Designing a nanobody against the UPF0235 protein MBMB1_0306

A surface that mixes greasy side chains, charges and exposed backbone poses a chemical problem: a binder must cover the nonpolar parts without stranding polar groups that were content in water. The UPF0235 protein MBMB1_0306, from Methanobacteriales, presented such a site, built from helix, strand and loop. All structures and binding changes here were computed by a model that judged predicted interfaces, and none was measured.

Target sequence, possibly a single domain: MQAVKTTPQGITVMIEVSPKSDQFQITGYNKWRKTLEVKIKSPPTKGKANKELMKEFSQLTGHITDIVTGHKSRQKTILIHDMDEKSFNKILKDLNLIFD

Starting nanobody: QVQLVESGGGLVQAGGSLRLSCAASGFTIDYHNMAWYRQAPGKEREWVAAIAFDGSLTRYADSVKGRFTISRDNAKNTVYLQMNSLKPEDTAVYYCNVDLPDDDDYLRDYWGQGTQVTVSA

Modelled complex:
């Protein structure tokens, strides 16, 4: 999946965020933007959205998550520390999310 | 204007304890994961511990797991490292670390000046 890239610190994941949803959810993959589509509960204020993303991805993976770029944008890159692509893809598969 | 100031280091005998503090200024730590690193003489700086922005997740290097505890007090804008059962191998300068977005929306790392911890046999 081209949204996910290995780095020395872990993996980066390109995401596109839709705010004000009823739950946090990874919903799909946009093949043209090469981003995971993510719904979040928080309103569109940047601080709340970023806190929710860091919290939810950290809880999902068991690894600390940072926002690397796009702090003010719906299109963001996150860093999941000390994680590899295989482990992340298994998490997506366990959520019934399988992308080419 | 971003500053991290470590304190609480010193000389301690093996088996002893120290509590390090990292006071942040120029930003609030509420939105940021925080970490401790250390550097022993003649070695590269190594990661020690990290804590999520909301305190919900902590991570530790294998060499300190079970002995060190990272914590945060967002109201005091301060991060702590409680170091128990200290060993001579823990002798190092300890640094607090945060990554903050710059004007170009890239994370830039910031470091304190460090605090010396010396553990005698």
């Amino acid at each position: 999946m081209q949204a996910v890239k290995t780095t020395p610190q872990g993996i980066t994941v390109m995401i596109e965020v839709s705010p004000k949803s009823d739950q946090f959810q990874i919903t799909g993959y946009n093949k043209w933007r090469k981003t995971l589509e993510v719904k979040i509960k928080s309103p569109p204020t940047k601080g709340k959205a970023n806190k929710e993303l860091m919290k939810e991805f950290s809880q999902l993976t068991g690894h600390i998550t940072d926002i690397v770029t796009g702090h003010k944008s719906r299109q963001k890159t996150i860093l999941i520390h000390d994680m590899d692509e295989k482990s992340f893809n298994k998490i997506l598969k366990d959520l019934n999310l399988i992308f080419d | 204007q971003v500053q991290l100031v470590e304190s609480g280091g010193g000389l301690v005998q093996a088996g002893g304890s120290l509590r390090l503090s990292c006071a942040a200024s120029g930003f609030t730590i509420d939105y940021h994961n925080m970490a401790w690193y250390r550097q022993a003489p003649g070695k590269e700086r190594e990661w020690v511990a990290a804590i999520a922005f909301d305190g919900s997740l902590t991570r530790y290097a294998d060499s300190v797991k079970g002995r060190f505890t990272i914590s945060r007090d967002n109201a005091k804008n301060t991060v702590y490292l409680q170091m128990n059962s200290l060993k001579p191998e823990d002798t190092a300068v300890y640094y607090c670390n945060v990554d903050l977005p710059d004007d170009d929306d890239y994370l830039r790392d910031y470091w304190g000046q460090g605090t010396q911890v010396t553990v005698s046999a």

Residues are numbered sequentially along each chain, without an antibody numbering scheme. Initially, binder Y31 (CDR1) and F53 (CDR2) lay against the target helix bearing K51. Binder N33, L57 and R59 gathered around target I64, while CDR3 followed the target from D66 to H71. Each step changed the nanobody and was compared with the working design, the best so far.

1. With L57T in CDR2, the modelled interface deteriorated. Leucine had rested on the target loop at G62, H63 and I64, whereas the variant could not be placed reliably. Threonine, shorter and more polar, probably covered this patch less well. Leucine stayed.

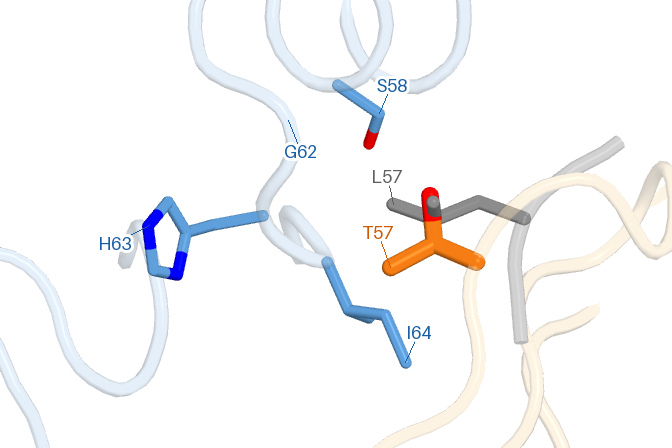
L57T beside target S58, G62, H63 and I64, with the old side chain gray, the new one orange and target residues blue. These views use one predicted model apiece and draw its polar contacts as dashes; the text follows the consensus of the predictions, so the two can differ.

2. I51R, also in CDR2, made the modelled interface deteriorate and was dropped. Isoleucine had only grazed target I64, and the variant's binding geometry was uncertain. This position usually faces the nanobody's core, so a long, charged side chain may have disturbed the loop's support.

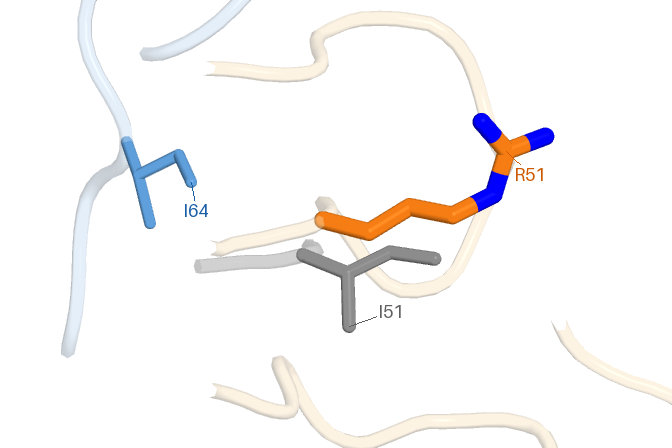
I51R near target I64.

3. L107N in CDR3 improved the modelled interface and entered the working design. Leucine had lain across target D66, I67 and V68. Asparagine kept contact with V68 and hydrogen-bonded to the I67 backbone and to H71, suggesting that an amide suited this strand's exposed polar groups. Nearby, binder D105 lost its bonds to target H71 and its packing on G70, while binder D104 paired backbones with H71 and touched target K72.

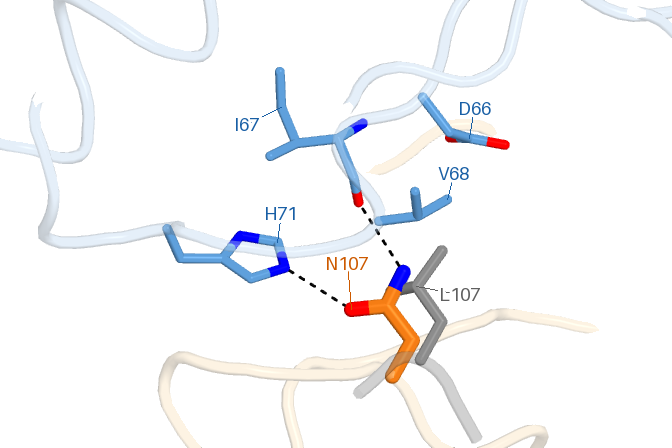
L107N with target D66, I67, V68 and H71.

4. The modelled interface deteriorated sharply with L57N, which was discarded. No trustworthy arrangement emerged to replace leucine's contacts with target G62, H63 and I64. Asparagine is close to leucine in size, so the likely cost was putting a polar group against I64.

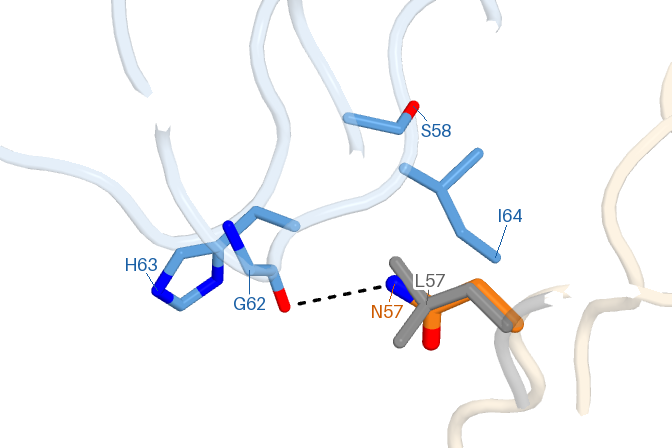
L57N beside target S58, G62, H63 and I64.

5. F53W and L57I in CDR2, with Y106N in CDR3, caused a large deterioration in the modelled interface, and none was kept. Binder F53 had covered target K51, M54 and K55, L57 had covered the I64 loop, and Y106 had brushed target V68. Extra bulk at 53 or altered branching at 57 might have spoiled the fit, but the complex was too uncertain to assign blame.

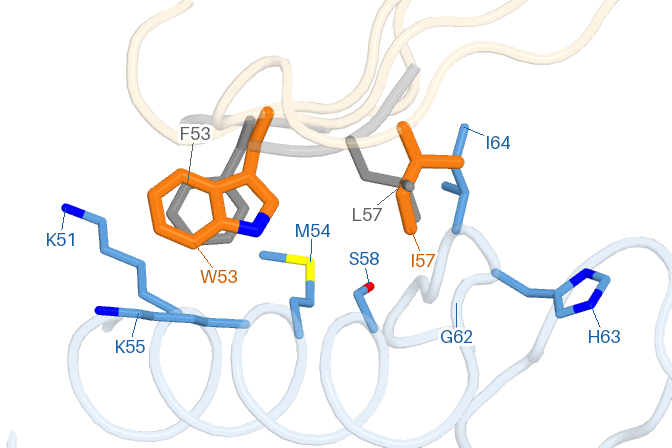
L57I and F53W with target K51, M54, K55, S58, G62, H63 and I64.

6. Under R59Y in CDR2, plus D105N and Y106W in CDR3, the modelled interface deteriorated badly, and the set was rejected. Binder R59 had leaned on target I64, while D105 and Y106 only skimmed the stretch from target V68 to G70. The variant removed charges and added aromatic bulk, but without a dependable structure the cause remained open.

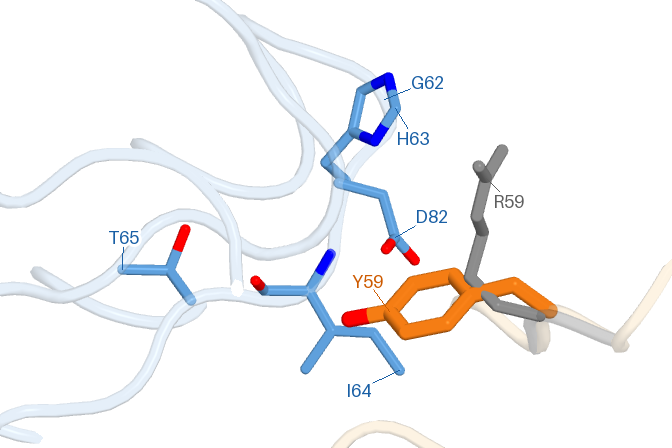
R59Y, laid onto the earlier design's pose, with target G62, H63, I64, T65 and D82.

7. Y106K improved the modelled interface and was carried forward. Tyrosine had scarcely reached target V68, and lysine made only glancing contact with V68 and H71. Binder D105, however, again packed on target G70 and bonded to the G70 and H71 backbones, while D104 released target H71 and K72. The benefit may have been indirect, with lysine helping to arrange an acidic CDR3.

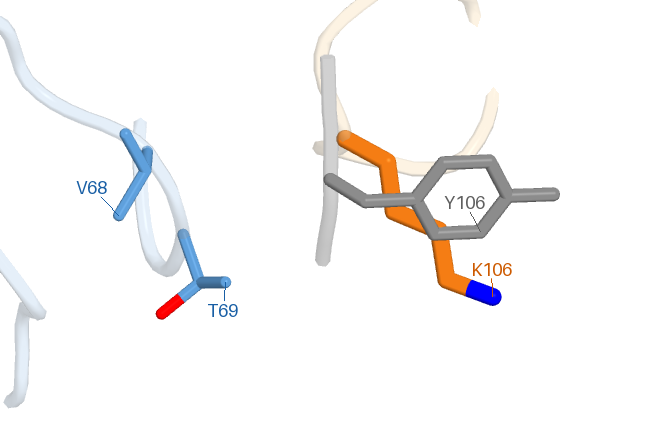
Y106K near target V68 and T69.

8. R59M brought a steep deterioration in the modelled interface, so arginine remained. At this stage it had only light contact with target G62, H63, I64 and D82, whereas methionine packed against I64. Losing a positive charge near D82 could have mattered, but the contacts did not explain so large a decline.

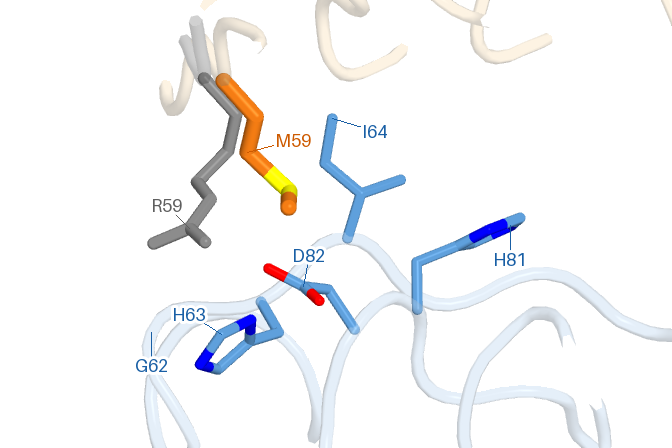
R59M with target G62, H63, I64, H81 and D82.

9. Y31L in CDR1, with A50P and F53M in CDR2, made the modelled interface deteriorate greatly, and all were set aside. Both aromatic rings had lain against target K51, with F53 also covering M54 and K55, and binder A50 had grazed target I64. The variant could not be positioned with confidence. Losing the rings or straining a strand with proline were both plausible causes.

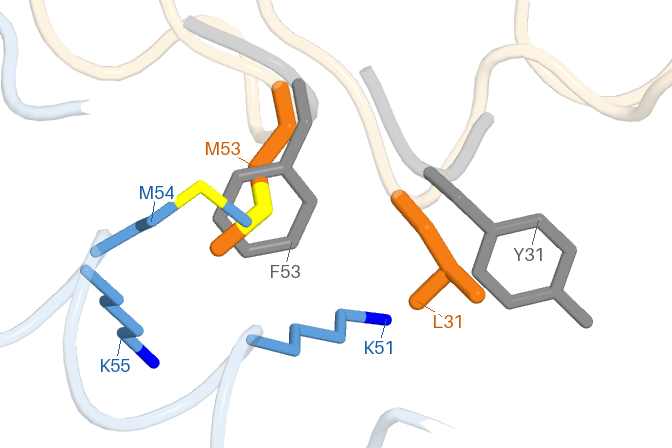
F53M and Y31L against target K51, M54 and K55.

10. With F53L alone, the modelled interface deteriorated, and phenylalanine was retained. Leucine still met target K51 and M54 but no longer covered K55. Binder D30 gained a salt bridge to K51, binder D54 touched K55, L57 reached target S58, and binder D99 left the like charge of target D66. These adjustments apparently did not replace a broad ring spanning methionine and the nonpolar stems of the lysines.

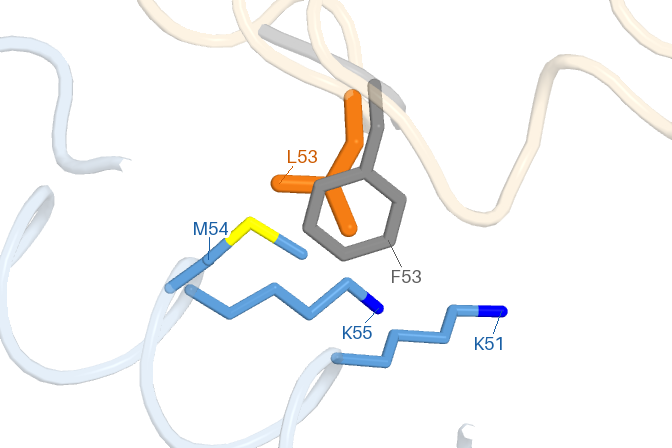
F53L against target K51, M54 and K55.

11. An improvement in the modelled interface followed Y31S, which joined the working design. Tyrosine had packed against target K51, whereas serine hydrogen-bonded to it. A small hydroxyl group plausibly suited the lysine's charged tip, with F53 already covering its stem. Binder R59 also gained a salt bridge to target D82, and D105 lost its bond to the target G70 backbone, so the effect may not have been purely local.

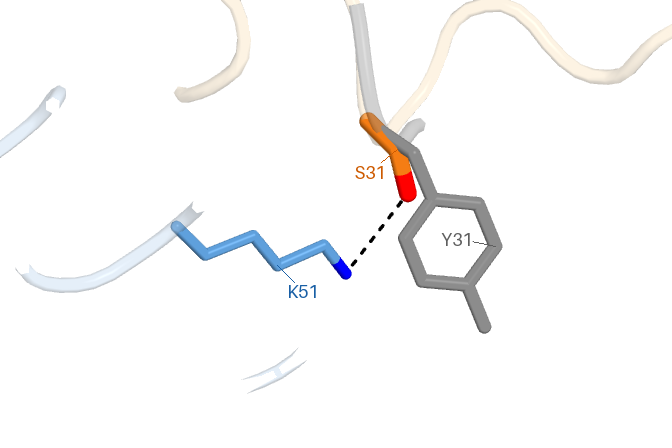
Y31S beside target K51.

12. Combining A50L, L57Q and N107A, the modelled interface deteriorated severely, and the working design stood. Binder L50 reached target I64 and H81, while Q57 bonded to the target S58 backbone and kept I64 but left G62 and H63. Binder A107 packed and paired backbones with target V68, giving up asparagine's bonds to I67 and H71. Binder A52 and D105 also gained contact with target I64 and K72, respectively. The losses at 57 and 107 may have outweighed these gains, though neither was isolated.

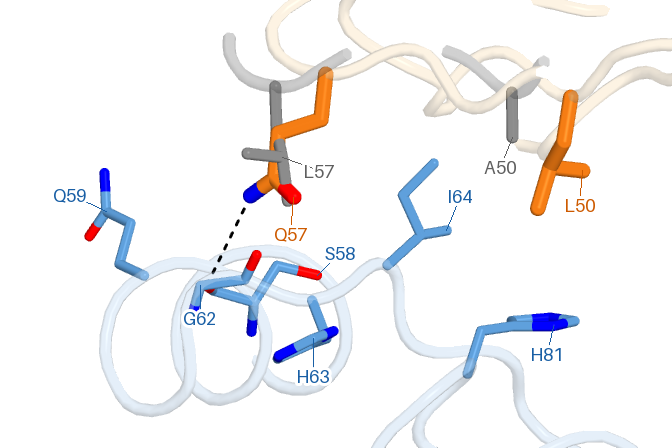
L57Q and A50L with target S58, Q59, G62, H63, I64 and H81.

13. L57F led to a large deterioration in the modelled interface and was not adopted. The ring kept target G62 and I64 and reached target S58 and Q59, but lost H63. Since both smaller polar residues and a larger nonpolar one had fared worse, the position seemed to require leucine's shape as well as its greasiness.

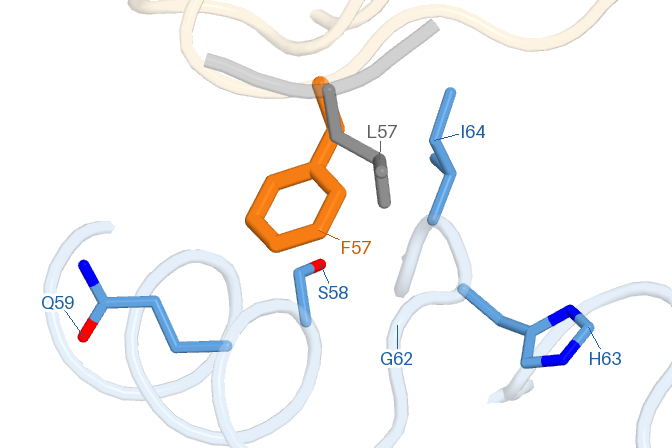
L57F with target S58, Q59, G62, H63 and I64.

14. The modelled interface deteriorated heavily with N33K, F53I and D105F, which were abandoned. In CDR1, N33 had packed on target I64 and hydrogen-bonded to D66 and the T65 backbone. F53 had covered the target helix, while D105 only brushed target T69 and G70. Losing the amide or the ring could have been costly, but no credible complex was available to distinguish the possibilities.

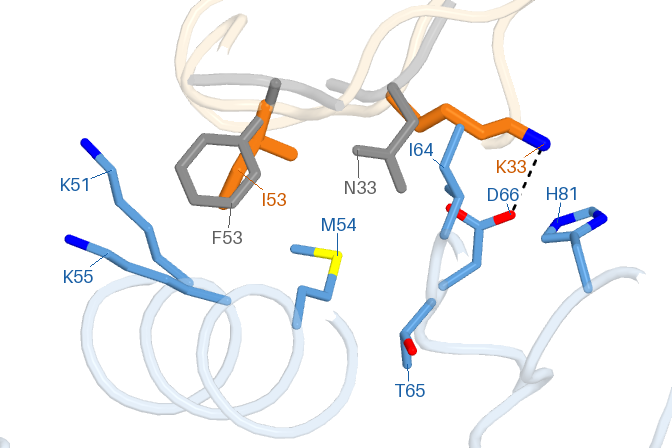
N33K and F53I with target K51, M54, K55, I64, T65, D66 and H81.

15. S56A and R59P in CDR2, with D109S in CDR3, improved the modelled interface, and all were carried forward. Positions 56 and 109 had no lasting target contact before or after. Proline exchanged arginine's contacts with target H63 and its salt bridge to D82 for packing on I64. Binder A52 also settled onto I64, and D105 regained its bond to the target G70 backbone. Methionine at 59 had touched I64 too and fared poorly, so that contact alone was no explanation. Proline's compact rigidity or either accompanying change may have helped.

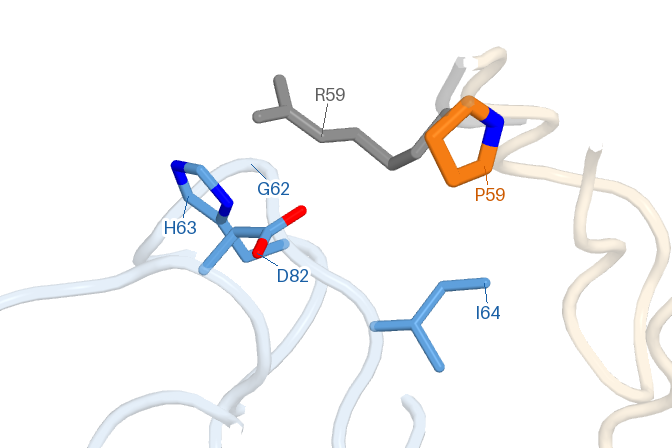
R59P with target G62, H63, I64 and D82.

16. A52G in CDR2 left the modelled interface essentially unchanged, and alanine stayed. Its methyl group had rested on target I64, which glycine hardly reached. That contact was probably dispensable while binder N33, L57 and P59 surrounded the same residue.

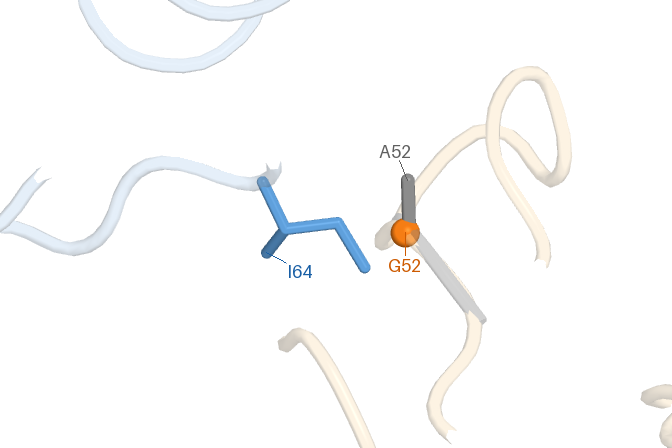
A52G beside target I64.

17. After D103S in CDR3, the modelled interface held about level, and the change was not kept. Aspartate had no persistent target contact, and serine merely brushed target H71. Binder D104 packed on target G70 and bonded to the G70 and H71 backbones as D105 lost its bond to G70, apparently an even trade.

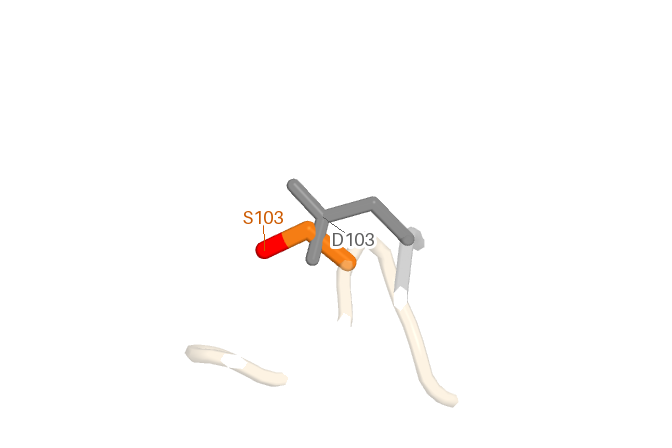
D103S, with no target residue near enough to be drawn.

The best design overall came from step 15 and carried Y31S, S56A, R59P, Y106K, L107N and D109S. Its modelled interface was confidently predicted and greatly improved over the start.

Final nanobody: QVQLVESGGGLVQAGGSLRLSCAASGFTIDSHNMAWYRQAPGKEREWVAAIAFDGALTPYADSVKGRFTISRDNAKNTVYLQMNSLKPEDTAVYYCNVDLPDDDDKNRSYWGQGTQVTVSA

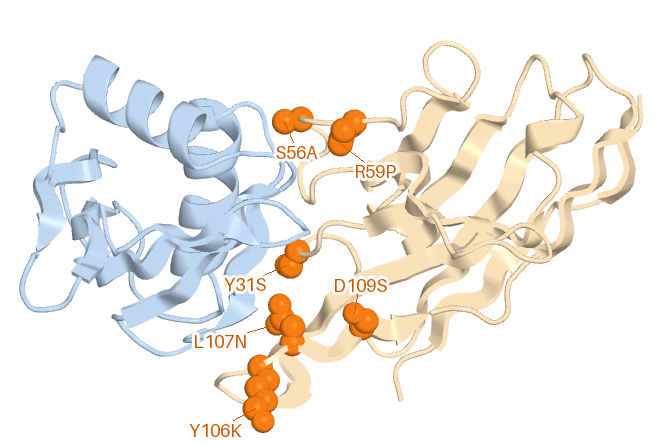
The final complex, with the target pale blue, the binder pale orange and side chains that differ from the start as orange spheres.

For this target, the predictions favored a nonpolar center with hydrogen bonds around it. On the helix, they favored phenylalanine at binder 53 across target K51, M54 and K55, and serine at 31 bonding to K51. Around target I64 they favored leucine at 57, with proline at 59 supported only in combination. Along the strand and following loop, they favored asparagine at 107 bonding to target I67 and H71, and lysine over tyrosine at 106. Binder N33 bonded to target T65 and D66, D105 to target G70, and P101 packed on target H71, though none was tested alone. The predictions disfavored polar or aromatic replacements at binder 57, leucine at 53, arginine at 51 and methionine at 59.